Researcher: The site on this UPF0033 domain-containing protein from Rhodospirillales mixes greasy and charged side chains across a helix and a strand edge. How does a nanobody cover the former without stranding the latter?

Target: MTFVKTKLMIERMEPGKVLEVRLCGAEPLENVPRSIVEMGHRIVSCTAEVPNGAADASHVLVIEKSR

Starting nanobody: QVQLVETGGGLVQAGGSLRLSCAASGNISRILLMGWYRQAPGKQRELVAAIFSDGDPVYADSVQGRFTISRDNAKNAVYLQMNSLTPEDTAVYFCNADLGDYRRYRIIDDYWGQGTQVTVSS

Structure prediction before any mutation:
Amino acid sequence: MTFVKTKLMIERMEPGKVLEVRLCGAEPLENVPRSIVEMGHRIVSCTAEVPNGAADASHVLVIEKSR
Amino acid sequence: QVQLVETGGGLVQAGGSLRLSCAASGNISRILLMGWYRQAPGKQRELVAAIFSDGDPVYADSVQGRFTISRDNAKNAVYLQMNSLTPEDTAVYFCNADLGDYRRYRIIDDYWGQGTQVTVSS
């Protein structure tokens, strides 16, 4: 689900704009960034919201739309 | 927090129509994207239709031309008009809303309804 929504949002954004997405769980944390890079966009950062939390705790993924 | 309440599900014969409604309540901030997803038994939940706050809709290919999504920003509500229903449309339909900030594009806090059953008989 998270990737579908991320794709919907990115497709309407102008190039160079930044999208922030919250990811929760191991599957989205692994799959969403990979899929975004495959689409040709750049991962600016992926940062845990709670320091020293579990590896699958929530993260904020920051994506920059390329061209 | 935000609560989503779905209505309009039920039983209908093939070729018939239903209209789903979903209203958001609670500590409502900005809702950037609202939509409908469905899950049939033994299948993964899939997008049906979504609509941005500016009224720009997106549809799954399987429902294009038969379903119409609309949105009332004043009521924080989204509607799905489902026409020409077939048994393949039978599923639990879930309302979803994504909050955001107009300064940046964000998909940060999303909310789901409890689901409403749509059953299409032959």

Modeller: Every structure and binding effect here is computed, not measured. Numbering is sequential along each chain, with no antibody scheme. Residues are the binder's unless marked as the target's, and the baseline is the best design so far.

Researcher: What does Ile108 to Val, in CDR3, do to binding?

Modeller: Predicted binding is about unchanged, so the baseline stays. Ile108 packs against target Arg22 and hydrogen-bonds to it through the backbone. The shorter Val only grazes it, suggesting that those contacts contribute little.

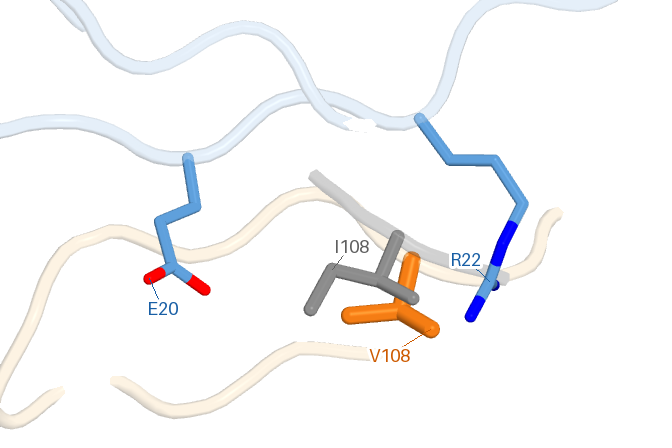
Ile108 to Val with target Glu20 and Arg22, showing the old side chain in gray, the new in orange and the target in blue. Throughout, dashed lines are the polar contacts of just the one model drawn; only those that persist from model to model count as bonds in the text.

Researcher: Is Phe52 to Ile, with Tyr105 to Arg and Asp109 to Arg, an upgrade?

Modeller: No, a predicted downgrade, with no reliable placement. In the baseline, CDR2's Phe52 rests on target Leu8 and Arg12, while in CDR3 Tyr105 covers target Met13, Lys17 and Leu19, and Asp109 pairs with target Arg22. Both rings go and a charge reverses, so blame cannot be assigned.

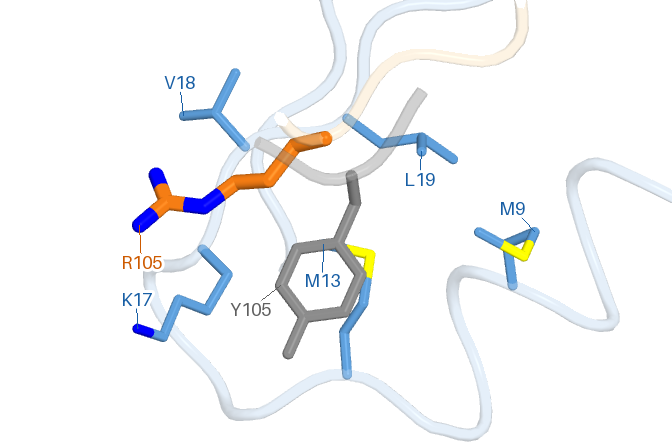
Tyr105 to Arg with target Met9, Met13, Lys17, Val18 and Leu19.

Researcher: What's the outcome of Asn96 to Ser, Tyr105 to Arg and Ile107 to Asp?

Modeller: A predicted reduction, with the pose uncertain. CDR3's Asn96 normally hydrogen-bonds to target Lys5, and Ile107 nestles among target Met9, Leu19 and Val21. Burying a carboxylate there is plausibly costly, though that edit is not isolated.

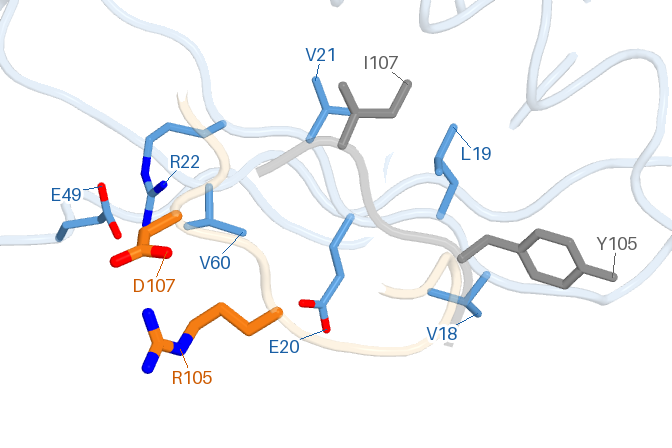
Tyr105 to Arg and Ile107 to Asp, overlaid on the baseline pose, with target Val18 through Arg22.

Researcher: Is the interaction likely to be reinforced by Phe52 to Met and Tyr105 to Val?

Modeller: No, the prediction has it undermined, without a trustworthy pose. Both replacements are hydrophobic, so greasiness alone seems insufficient to replace these rings.

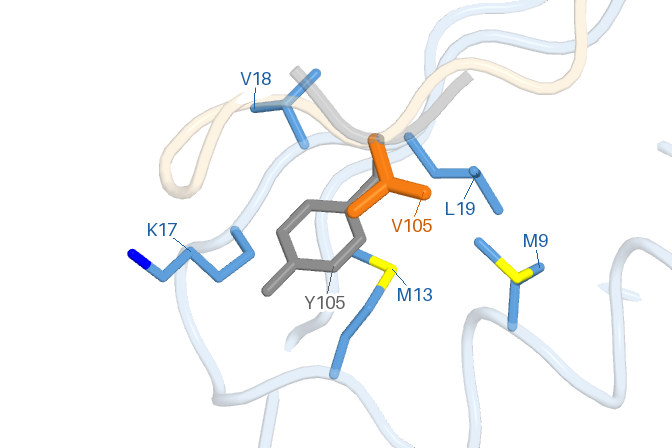
Tyr105 to Val with target Met9, Met13, Lys17 and Leu19.

Researcher: Do Asp98 to Glu and Arg104 to Pro, both in CDR3, hurt or help?

Modeller: Neither, as modelled, and the baseline stands. Glu98 still touches target Lys5 but loses the salt bridge, and Pro104 gives up the one to target Glu20. Other residues also pair with those charges, which may cushion the losses.

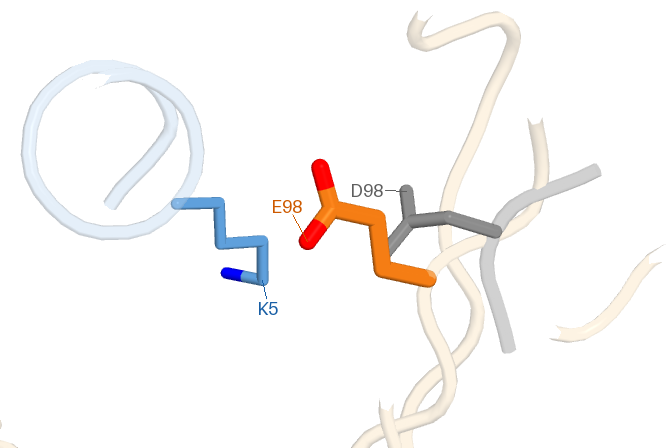
Asp98 to Glu with target Lys5.

Researcher: How would you classify Asp98 to Phe, Tyr105 to Arg and Asp110 to Asn?

Modeller: Affinity-reducing in the prediction, with no dependable pose. Asp98 and CDR3's Asp110 both form salt bridges with target Lys5. Neutralizing both may leave that charge poorly compensated, although Arg105 could also be responsible.

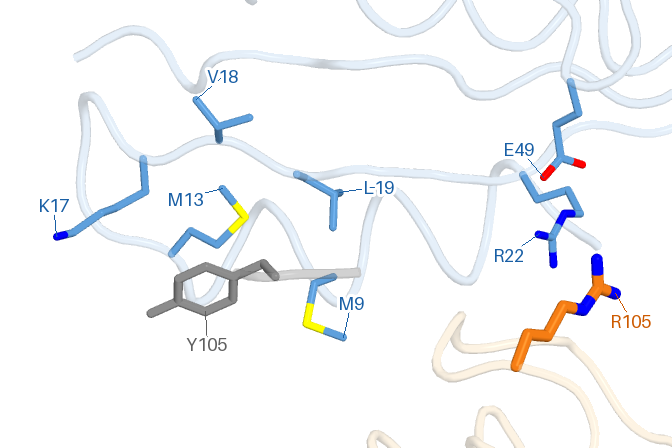
Tyr105 to Arg, overlaid on the baseline pose, with target Met13, Lys17 and Leu19.

Researcher: What do Ile108 to Glu and Asp110 to Glu do?

Modeller: They enhance predicted binding, and both enter the baseline. Glu110 keeps the salt bridge to target Lys5, while Glu108 merely brushes target Arg22. Leu33 gains packing on target Lys5 and Tyr102 on target Met9, but Arg104 loses its salt bridge. These mixed changes don't clearly explain the gain.

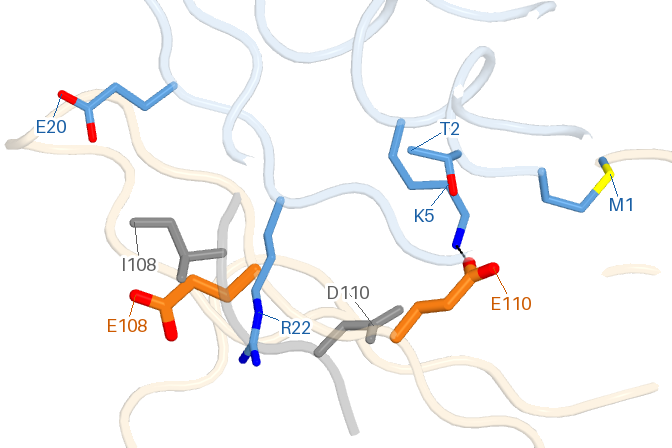
Ile108 to Glu and Asp110 to Glu with target Lys5, Glu20 and Arg22.

Researcher: Is Phe52 to Ile, with Val58 to Thr and Tyr105 to Ser, an upgrade?

Modeller: No, it is a computed downgrade. Ile52 loses target Leu8, and Ser105 keeps only target Leu19 from the tyrosine's packing. CDR2's Thr58 adds a hydrogen bond to target Arg12, but Asp54 loses its salt bridge there. Thinner coverage of the helix may outweigh the new polar contacts.

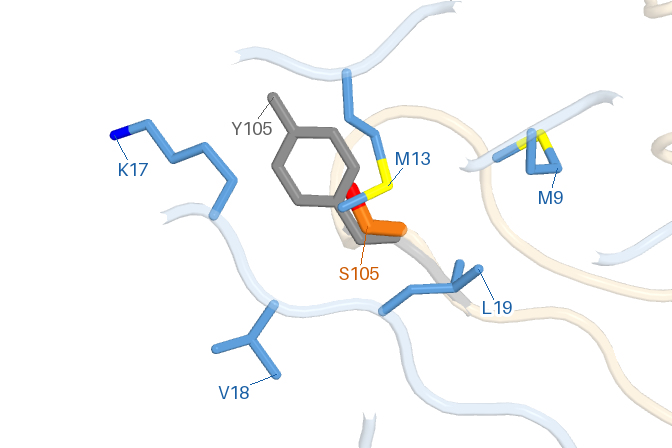
Tyr105 to Ser with target Met9, Met13, Lys17 and Leu19.

Researcher: What comes of Asn96 to Ser and Tyr105 to Asn?

Modeller: A predicted improvement, and both carry forward. Ser96 preserves the hydrogen bond to target Lys5. Asn105 lets go of target Lys17 but still packs on target Met9, Met13 and Leu19, and adds a hydrogen bond to the backbone of target Val18. An amide may suit this strand edge, though the edits share the credit.

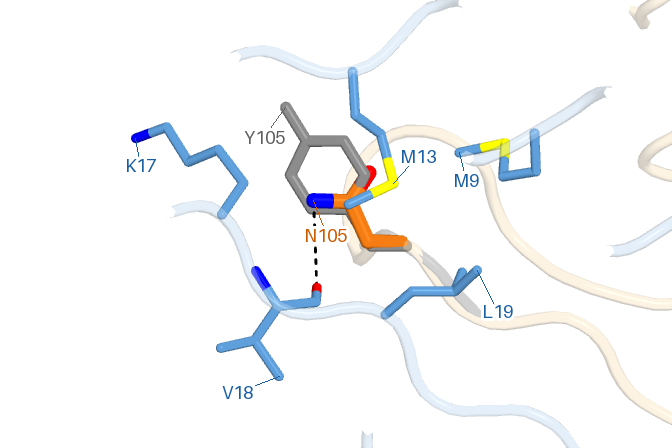
Tyr105 to Asn with target Met9, Met13, Val18 and Leu19.

Researcher: Are Phe52 to Glu and Asp109 to Trp likely to reinforce the interaction?

Modeller: No, it is predicted to be severely undermined, and no convincing pose emerges. Glu52 would put a charge where the ring covers target Leu8 and Met9, probably a poor match, and Trp109 cannot keep the salt bridge to target Arg22.

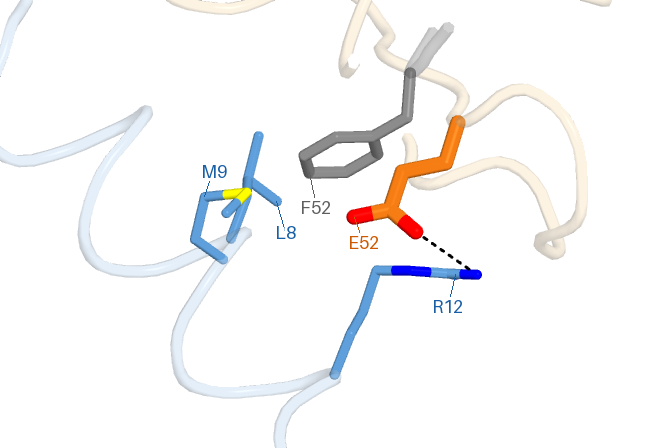
Phe52 to Glu with target Leu8, Met9 and Arg12.

Researcher: Does Ile107 to Met hurt or help?

Modeller: It helps predicted binding and joins the baseline. Met107 keeps the packing on target Met9, Leu19 and Val21 and the backbone hydrogen bonds with target Glu20 and Arg22, and now reaches target Lys5 and Thr6. The longer, flexible chain seems to fill the groove between helix and strand better.

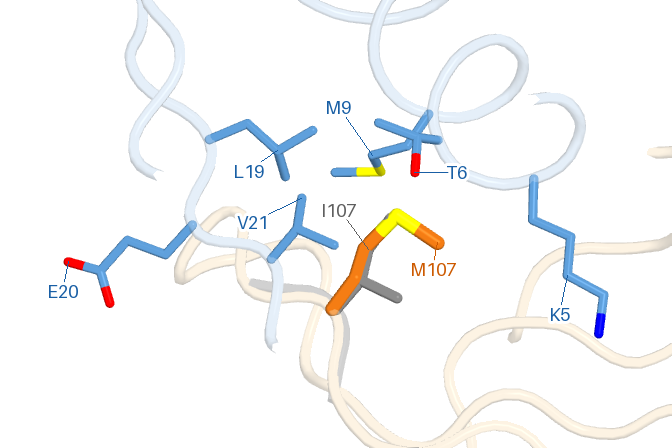
Ile107 to Met with target Lys5, Thr6, Met9, Leu19 and Val21.

Researcher: How do you classify Asn105 to Ser with Arg106 to Glu?

Modeller: As affinity-reducing, by prediction. Ser105 loses target Met13 and the hydrogen bond to target Val18. Next door, Glu106 turns a salt bridge with target Glu20 into a meeting of like charges. Either could hurt.

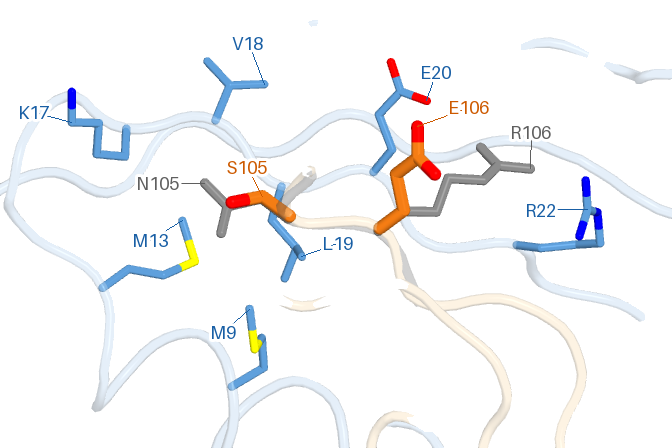
Asn105 to Ser and Arg106 to Glu with target Met13, Val18, Glu20 and Arg22.

Researcher: What do Pro57 to Thr, Tyr102 to Ala and Asp109 to Arg do?

Modeller: They enhance modelled binding, and all three are kept. None of the new residues holds a steady contact: position 57 in CDR2 had none, CDR3's Tyr102 only skimmed target Met9, and Asp109's salt bridge to target Arg22 disappears. Arg106 gains packing on target Glu20 and Glu108 on target Arg22, so the benefit may be indirect.

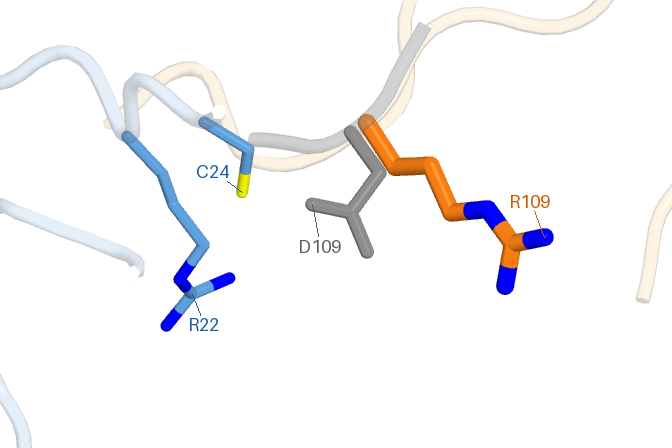
Asp109 to Arg with target Arg22 and Cys24.

Researcher: Is Ser96 to Lys with Arg106 to His an upgrade?

Modeller: No, a large predicted downgrade, in a different pose. Lys96 loses the hydrogen bond to target Lys5, perhaps through repulsion. His106 leaves target Glu20 and Val60, making only glancing contact with target Asn31 and Ser35.

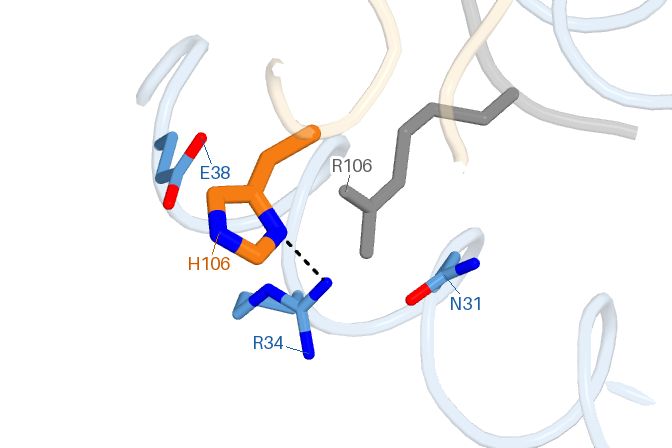
Arg106 to His, with the old binder overlaid on the new pose, and target Asn31, Arg34 and Glu38.

Researcher: What's the outcome of Ser96 to Asn and Asp98 to His?

Modeller: A steep reduction in predicted binding, with the placement unresolved. Asn96 hydrogen-bonded to target Lys5 in earlier baselines, so suspicion falls on His98, which removes an acid from beside that lysine.

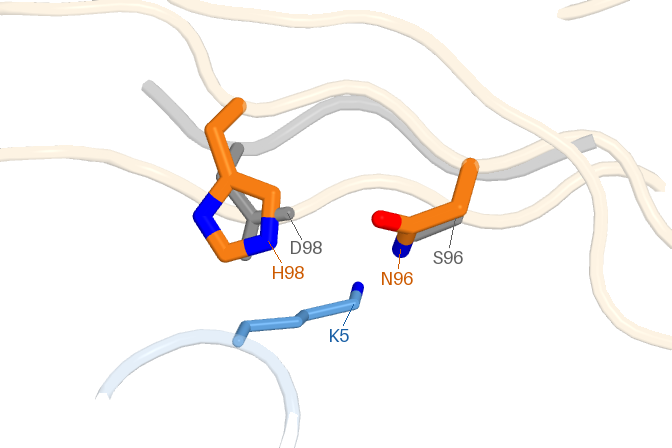
Ser96 to Asn and Asp98 to His, overlaid on the baseline pose, with target Lys5.

Researcher: Are Asp56 to Ser and Glu110 to Met likely to reinforce the interaction?

Modeller: No, the model has it greatly weakened. CDR2's Asp56 forms a salt bridge with target Arg12, which Ser hardly reaches. Met110 packs on target Thr2 and Lys5 but offers no countercharge. Packing apparently cannot repay the two lost ion pairs.

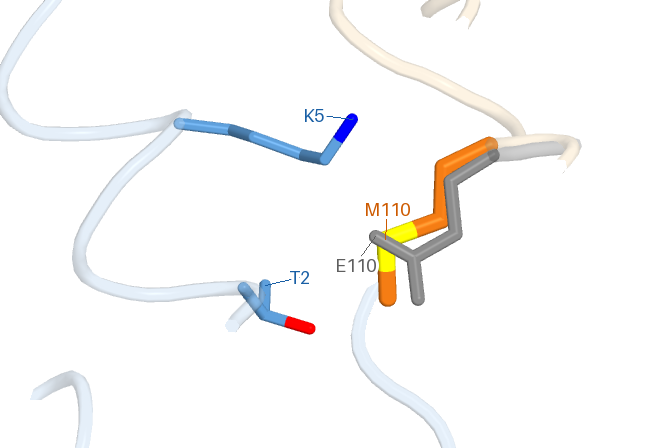
Glu110 to Met with target Thr2 and Lys5.

Researcher: Which design comes out best, and what does this target want?

Modeller: The best carries Thr57, Ser96, Ala102, Asn105, Met107, Glu108, Arg109 and Glu110. Its predicted binding is far better than the start's, with a confidently modelled interface.

Final nanobody: QVQLVETGGGLVQAGGSLRLSCAASGNISRILLMGWYRQAPGKQRELVAAIFSDGDTVYADSVQGRFTISRDNAKNAVYLQMNSLTPEDTAVYFCSADLGDARRNRMEREYWGQGTQVTVSS

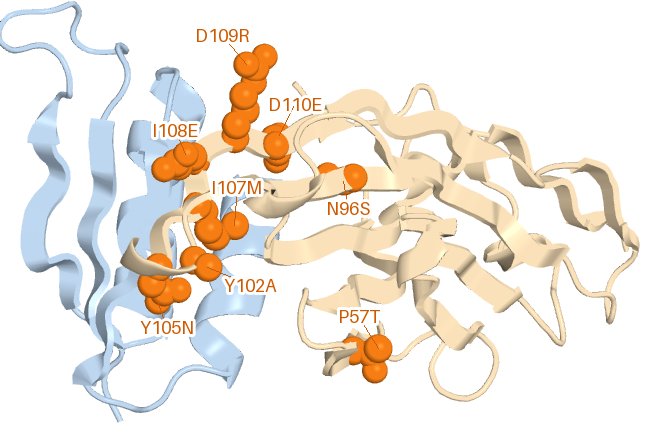
The final complex, target pale blue and binder pale orange, with side chains that differ from the start as orange spheres.

Modeller: The predictions favor a hydrophobic center, with Met107 between the target's helix and strand and Phe52 over target Leu8 and Met9. Backbone hydrogen bonds from positions 105 and 107 pair with the strand, supplemented by Asn105's side chain.

Around that center they favor complementary polar groups: acids at 98 and 110 and a small hydrogen-bonding residue at 96 for target Lys5, Asp54 and Asp56 for target Arg12, Arg106 for target Glu20, and Glu108 for target Arg22. The salt bridges from 104 and 109 appear dispensable.

They disfavor acids at 52, 106 or 107, lysine at 96, Arg, Val or Ser at 105, and removing the acids around target Lys5. Those warnings come from combined edits, so each is an inference, and only Met107's predicted benefit is isolated.